Client: A glutamate stands out at this site, near the end of a helix and beside a patch of small hydrophobic residues. It belongs to a bacterial methylated-DNA-[protein]-cysteine S-methyltransferase DNA binding domain-containing protein.

The target sequence is: MSAASAGAGDRFTPFEASVAAVLDALRPGEVVTYGEVAAEAGHPGAHRAVGRFLGLHDGFPWWRVVTSTGRLVPGHEVEQADRLAAEGVATGDGRVRPG

My starting minibinder, 91 residues long, is: PEAMIQLHMMNAYRYIASLRRRGRDPRPAIERRARIFARAAQKSGLSADEVEGIFERFFELNDPELRRHPEAREDLLEVAREAVRMIREAR

Predicted starting complex, target first:
């Protein structure tokens, strides 16, 4: 089991622990933006740090996180779209589509 | 852990208020915050009664601020009720 699945606070800064908690609480079919994760974690505007967190740590539902315009992760669009489709979330043109 | 829960409650209130201000549905955030509080309480070994007490003190101590966004206050009350319910039902 990767350290990211544990979400242990002694390995994360307070910000990272808050981000991990938000990400771990996402359910299938919930899609959020990087900015929304940052704001819910108590740090509005820290959207790039959320992206960095997801790039550094395995075991979080990265496919449920998109940009403010709904854009999928560059270079991973097919995998992300497939995972989202399995959760009932439609995509097209590299973006999550409104339901 | 009470100080951290108090901080996270205020952050949740502000986030939910921002969602409502932007015309976004707060329901997913309400449910997610409840799950987060419940998981944190379980990891810390806090009972449902201890968590309920912490939430009650939060609402008492912060009443003037929470009255500024009454709909977000009501959403946060729902977060608190659901978190306590989840903690009790996990036993």
């Amino acid at each position: 089991m990767s350290a990211a699945s544990a979400g242990a606070g002694d390995r994360f800064t307070p910000f990272e622990a808050s981000v991990a908690a938000v990400l771990d609480a996402l359910r299938p079919g919930e899609v959020v933006t990087y900015g929304e994760v940052a704001a819910e974690a108590g740090h509005p505007g820290a959207h790039r740090a959320v992206g960095r967190f997801l790039g550094l740590h395995d075991g979080f539902p990265w496919w449920r996180v998109v940009t403010s315009t709904g854009r999928l992760v560059p270079g991973h669009e097919v995998e992300q779209a497939d995972r989202l489709a399995a959760e009932g979330v439609a995509t097209g043109d590299g973006r999550v589509r409104p339901g | 852990p009470e100080a951290m829960i108090q901080l996270h409650m205020m952050n949740a209130y502000r986030y939910i208020a921002s969602l409502r201000r932007r015309g976004r549905d707060p329901r997913p955030a309400i449910e997610r915050r409840a799950r987060i509080f419940a998981r944190a309480a379980q990891k810390s070994g806090l009972s449902a009664d201890e968590v309920e007490g912490i939430f009650e003190r939060f609402f008492e101590l912060n009443d003037p601020e929470l009255r500024r966004h009454p709909e977000a206050r009501e959403d946060l009350l729902e977060v608190a009720r659901e978190a306590v319910r989840m903690i009790r039902e996990a036993r």

Consultant: That is the target's Glu40, and the patch includes its Ala21, Val22, Ala25 and Leu26. The binder faces them with helices 1 and 2. All structures and outcomes here are computed from models of the complex, not measured. Each step edits the incumbent, the best binder so far.

Client: What about phenylalanine 37 to leucine? It sits in helix 2 without lasting target contact.

Consultant: Predicted affinity rises, and this becomes the incumbent. Leu37 also stays off the target, so the effect is probably indirect. The binder's Met4 now meets target Ala17, and its Asn11 hydrogen-bonds to Ser18 and the Ala41 backbone, while some other contacts lapse.

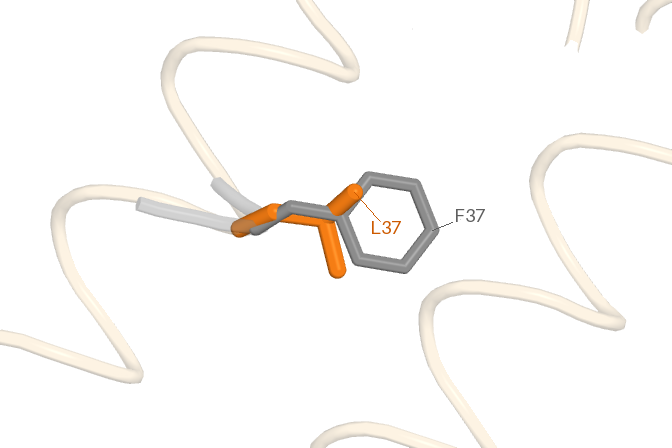
Phenylalanine 37 to leucine, old side chain gray and new orange, with no target residue (blue in other close-ups) near enough to draw. Throughout, dashed lines are the polar contacts of just the one model drawn; a bond that most other predictions lack is treated as absent in the text.

Client: And arginine 35 to histidine? This helix 2 arginine pairs with target Glu30, hydrogen-bonds to the Ala25 backbone and lies against Arg27 despite their like charges.

Consultant: That is a far poorer predicted binder. His35 keeps none of those contacts, probably being too short and mostly uncharged.

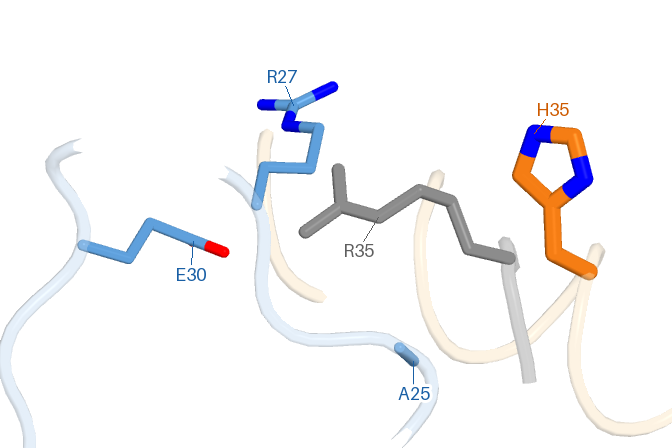
Arginine 35 to histidine, with target Ala25, Arg27 and Glu30.

Client: Take asparagine 11 to valine with arginine 24 to histidine. The asparagine bonds from helix 1 to target Ser18 and Ala41; the arginine, in a loop, forms a salt bridge with Glu36.

Consultant: Predicted affinity falls sharply. Val11 only grazes target Glu40 and Gly42, and His24 loses the bridge. Valine's side chain cannot hydrogen-bond, a plausible cost, though this step doesn't separate the edits.

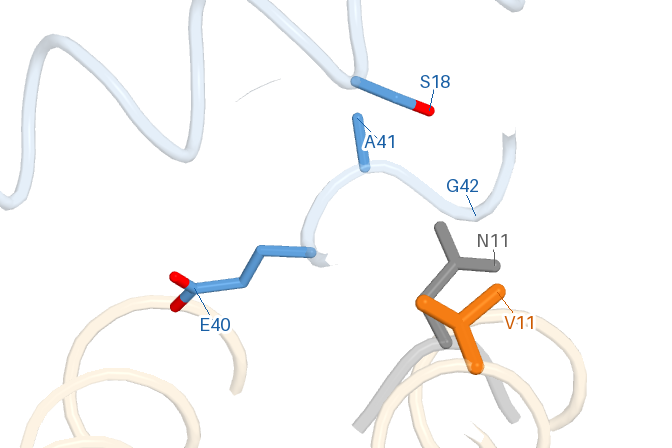
Asparagine 11 to valine, with target Ser18, Glu40, Ala41 and Gly42.

Client: How about leucine 7 to phenylalanine and arginine 32 to tyrosine? The helix 1 leucine brushes target Pro14 and Ser18; the helix 2 arginine rests on Ala25 and Leu26 and pairs with Glu40.

Consultant: The pair is computed to be strongly unfavorable. No reliable binding arrangement emerges, so new contacts can't be read. Lost charge or added bulk could be responsible.

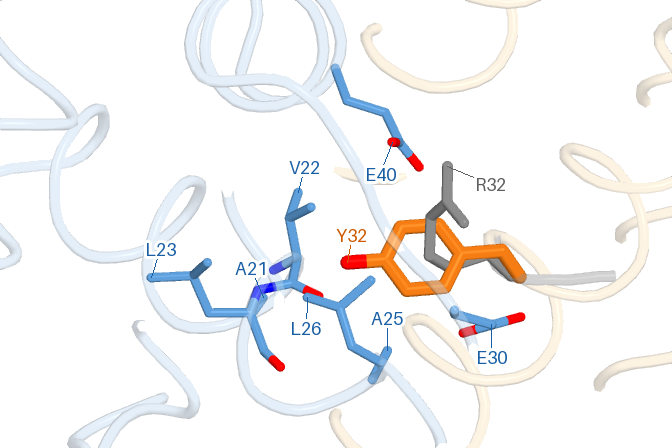
Arginine 32 to tyrosine, overlaid on the earlier pose, with target Ala25, Leu26, Glu30 and Glu40.

Client: What does arginine 24 to lysine do, given that bridge to target Glu36?

Consultant: Predicted affinity is about level, and the incumbent stays. Lys24 keeps the charge but no stable contact, suggesting the bridge contributes little.

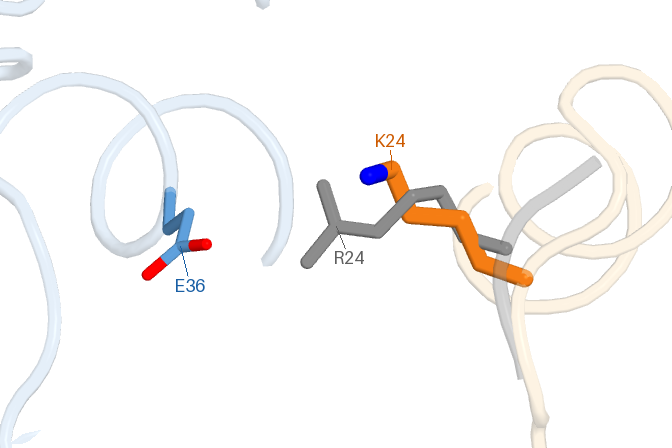
Arginine 24 to lysine, with target Glu36.

Client: Next is arginine 35 to tyrosine with lysine 43 to glutamine, both in helix 2. The arginine holds target Ala25, Arg27 and Glu30; the lysine just reaches Asp24.

Consultant: This is a poorer predicted binder. Tyr35 lies against target Ala25 alone, and Gln43 has no partner. The ring may preserve some packing without replacing arginine's polar bonds.

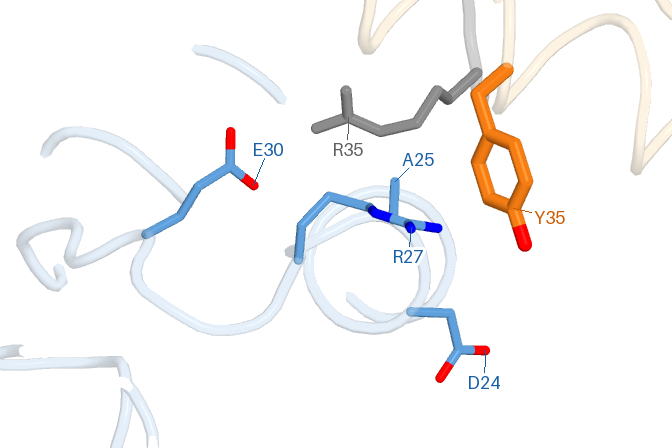
Arginine 35 to tyrosine, with target Asp24, Ala25, Arg27 and Glu30.

Client: And tyrosine 15 to lysine with arginine 32 to asparagine? The helix 1 tyrosine covers target Ala39 and Glu40; the arginine spans Ala25, Leu26 and Glu40.

Consultant: Predicted affinity falls steeply, and the binder cannot be placed with confidence. Both edits remove a partner of target Glu40, which may explain it.

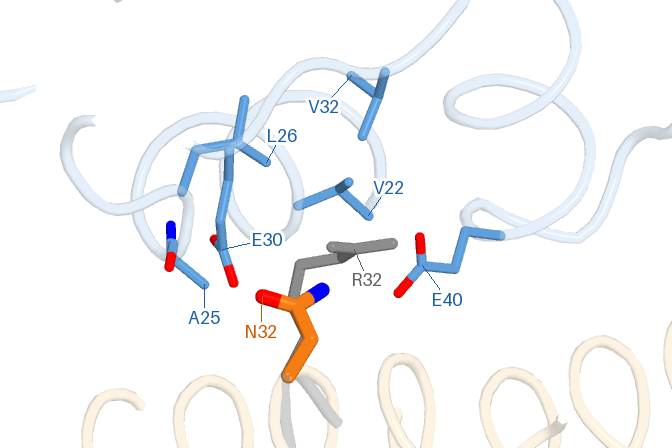
Arginine 32 to asparagine, overlaid on the earlier pose, with target Ala25, Leu26, Glu30 and Glu40.

Client: Suppose tyrosine 15 to lysine comes with leucine 7 to asparagine, replacing the ring on target Ala39 and Glu40 and the light touch on Pro14 and Ser18.

Consultant: That is computed to be highly unfavorable. Neither new residue engages the target. The binder's Met4 and His8 settle against target Ser18, while its Asn11 loses its hydrogen bonds. Helix 1 seems to shift without those nonpolar surfaces.

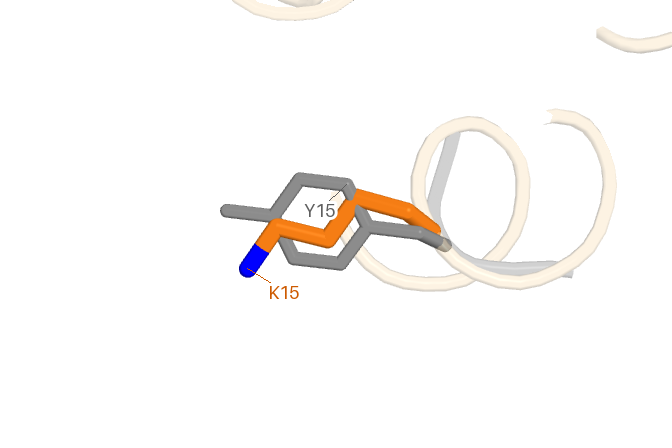
Tyrosine 15 to lysine, with the old binder overlaid on the new pose and no target residue near enough to draw.

Client: What of valine 51 to alanine and valine 79 to alanine, in helices 3 and 4? Neither valine engages the target.

Consultant: Together they give a better predicted binder, the new incumbent. The alanines stay off the interface too. The binder's Asn11 gains packing against target Ala41 and Gly42, while its Arg33 loses packing against Glu40. The helices may settle differently, but the contacts don't establish why.

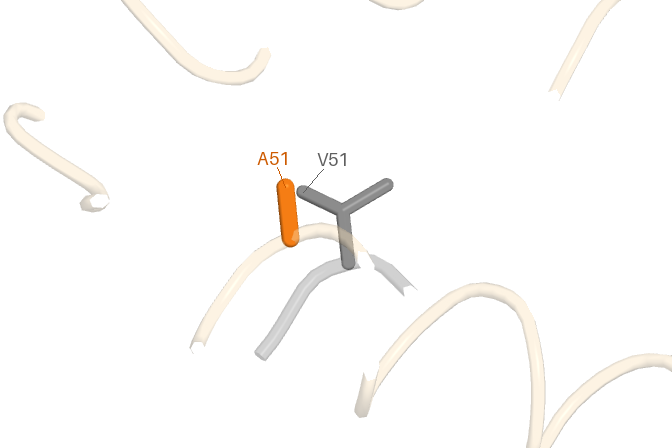
Valine 51 to alanine, with no target residue in drawing range.

Client: And arginine 32 to histidine alone? Here the arginine lies across target Ala25, Leu26 and Glu40, with a salt bridge to the glutamate.

Consultant: Predicted affinity falls a long way, leaving no trustworthy pose. Arginine probably suits this spot because its long stem covers nonpolar residues while its tip meets the acid.

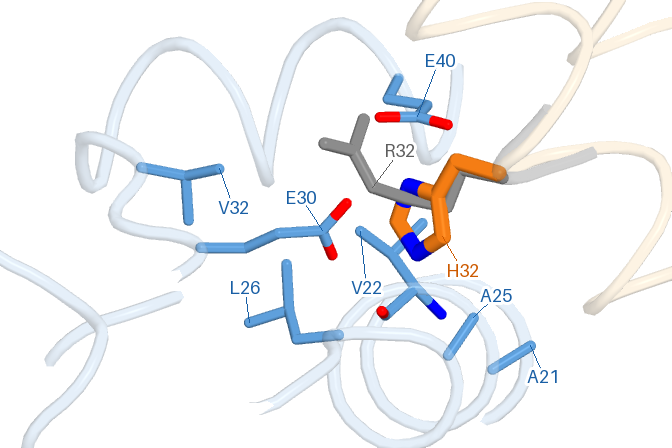
Arginine 32 to histidine, overlaid on the earlier pose, with target Ala25, Leu26, Glu30 and Glu40.

Client: Consider histidine 8 to tyrosine with lysine 43 to arginine. The helix 1 histidine skims target Ala17, Ser18 and Ala21, and the lysine skims Asp24.

Consultant: The pair is computed to be roughly neutral and isn't kept. Tyr8 sits against target Ser18 and Ala21, but Arg43 finds no partner and the binder's Met4 leaves Ala17. Gains and losses may cancel.

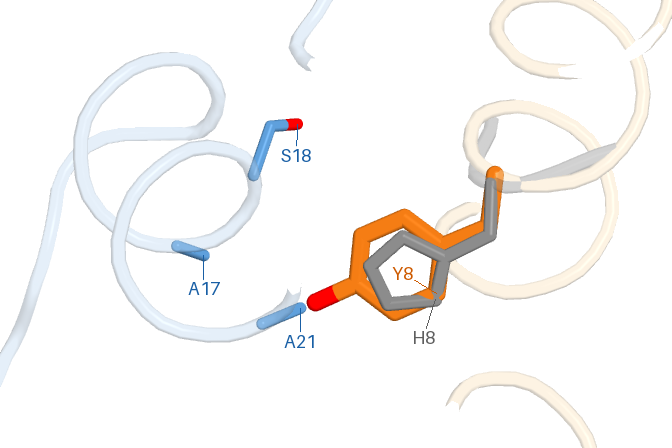
Histidine 8 to tyrosine, with target Ala17, Ser18 and Ala21.

Client: How does arginine 35 to glutamine fare, at the contact with target Ala25, Arg27 and Glu30?

Consultant: It makes a poorer predicted binder. Gln35 only brushes target Ala25 and Arg27. Polarity apparently cannot substitute for arginine's reach and charge.

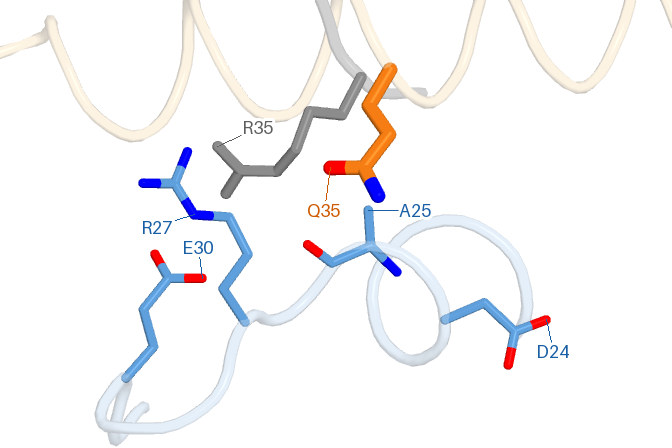
Arginine 35 to glutamine, with target Asp24, Ala25, Arg27 and Glu30.

Client: What about arginine 32 to histidine with arginine 33 to asparagine? These helix 2 neighbors both pair with target Glu40, and the latter also bonds to its backbone.

Consultant: Predicted affinity falls greatly. The binder sits differently, with neither new residue holding the target. Since His32 is so costly alone, this says little about position 33.

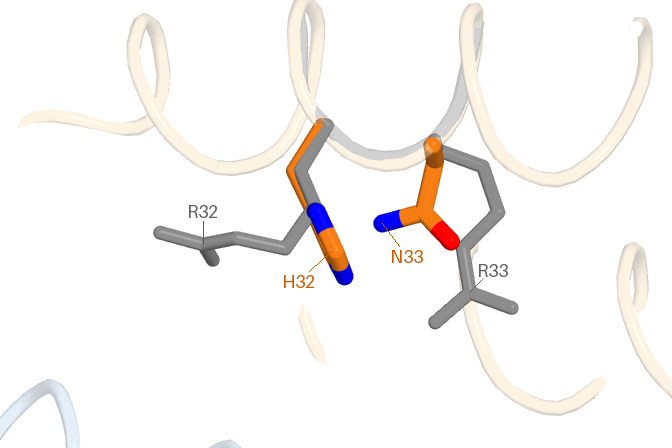
Arginine 32 to histidine and arginine 33 to asparagine, with the old binder overlaid on the new pose and no target residue in drawing range.

Client: And arginine 33 to alanine with arginine 39 to leucine? The first bonds to target Glu40; the second, further along helix 2, hydrogen-bonds to the Asp24 backbone.

Consultant: This is computed to be favorable, and both edits enter the incumbent. Ala33 makes no lasting contact, while Leu39 rests on target Ala25. Leucine plausibly suits that nonpolar patch, though neither edit can take sole credit.

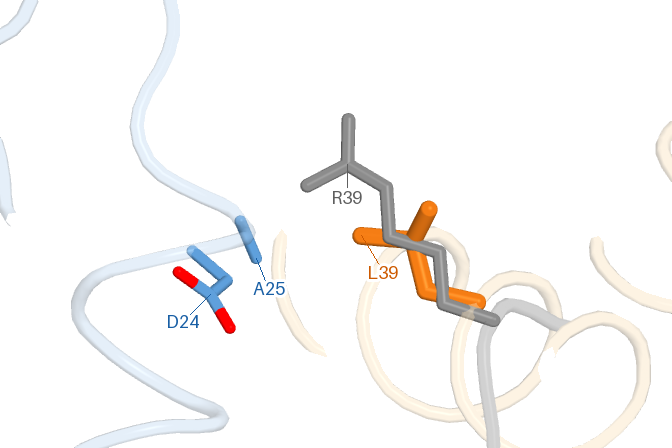
Arginine 39 to leucine, with target Asp24 and Ala25.

Client: What follows from glycine 53 to alanine and glutamate 60 to arginine? Both lie in helix 3, off the interface.

Consultant: Predicted affinity hardly moves, so the incumbent stands. The new residues don't engage the target either, which is probably why.

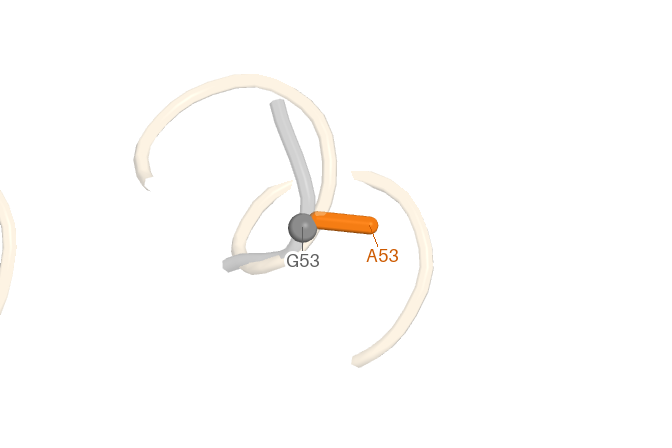
Glycine 53 to alanine, with no target residue close enough to show.

Client: And tyrosine 15 to lysine with arginine 35 to phenylalanine? The tyrosine meets target Ala39 and Glu40, the arginine Ala25, Arg27 and Glu30.

Consultant: The result is a much poorer predicted binder with no dependable placement. Disturbing both contact helices at once likely leaves too little to anchor it.

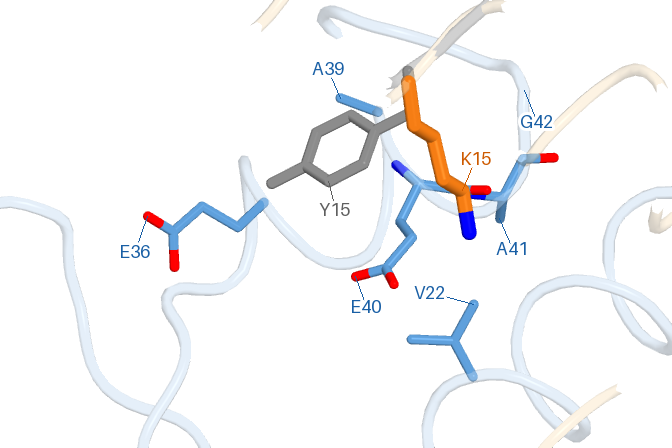
Tyrosine 15 to lysine, overlaid on the earlier pose, with target Glu36, Ala39 and Glu40.

Client: Which design ranks highest overall?

Consultant: The one carrying Ala33, Leu37, Leu39, Ala51 and Ala79. It is a far better predicted binder than the start, with a confidently modeled interface.

Its sequence is: PEAMIQLHMMNAYRYIASLRRRGRDPRPAIERAARILALAAQKSGLSADEAEGIFERFFELNDPELRRHPEAREDLLEAAREAVRMIREAR

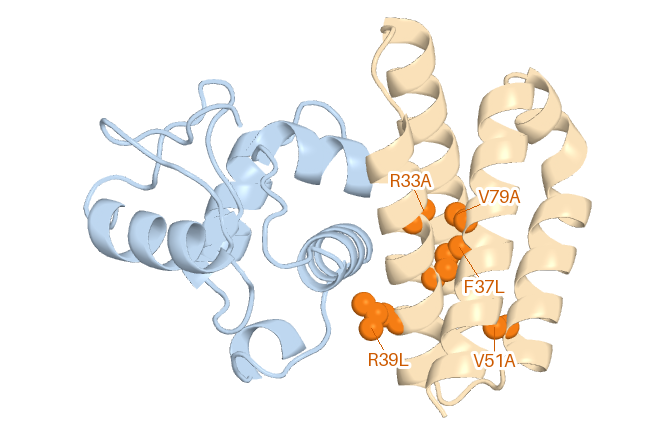
The final complex, target pale blue and binder pale orange, with side chains that differ from the start as orange spheres.

Client: So what does this target want from a binder?

Consultant: The predictions favor arginines at binder positions 32 and 35, the first reaching over target Ala25 and Leu26 to Glu40, the second joining Glu30 and the Ala25 backbone. Beside them, the binder's nonpolar Ile36 and Leu39 cover the patch around target Ala25. On helix 1, they appear to favor a hydrogen-bonding Asn11 and an aromatic Tyr15, though that evidence comes from paired edits.

Not every salt bridge matters equally: those from the binder's Arg24 and Arg33 seem dispensable. Smaller hydrophobic residues off the interface, at 37 and jointly at 51 and 79, also raise predicted affinity. The predictions argue against valine at 11 and lysine at 15, and most clearly against shorter, neutral or aromatic replacements at 32 and 35.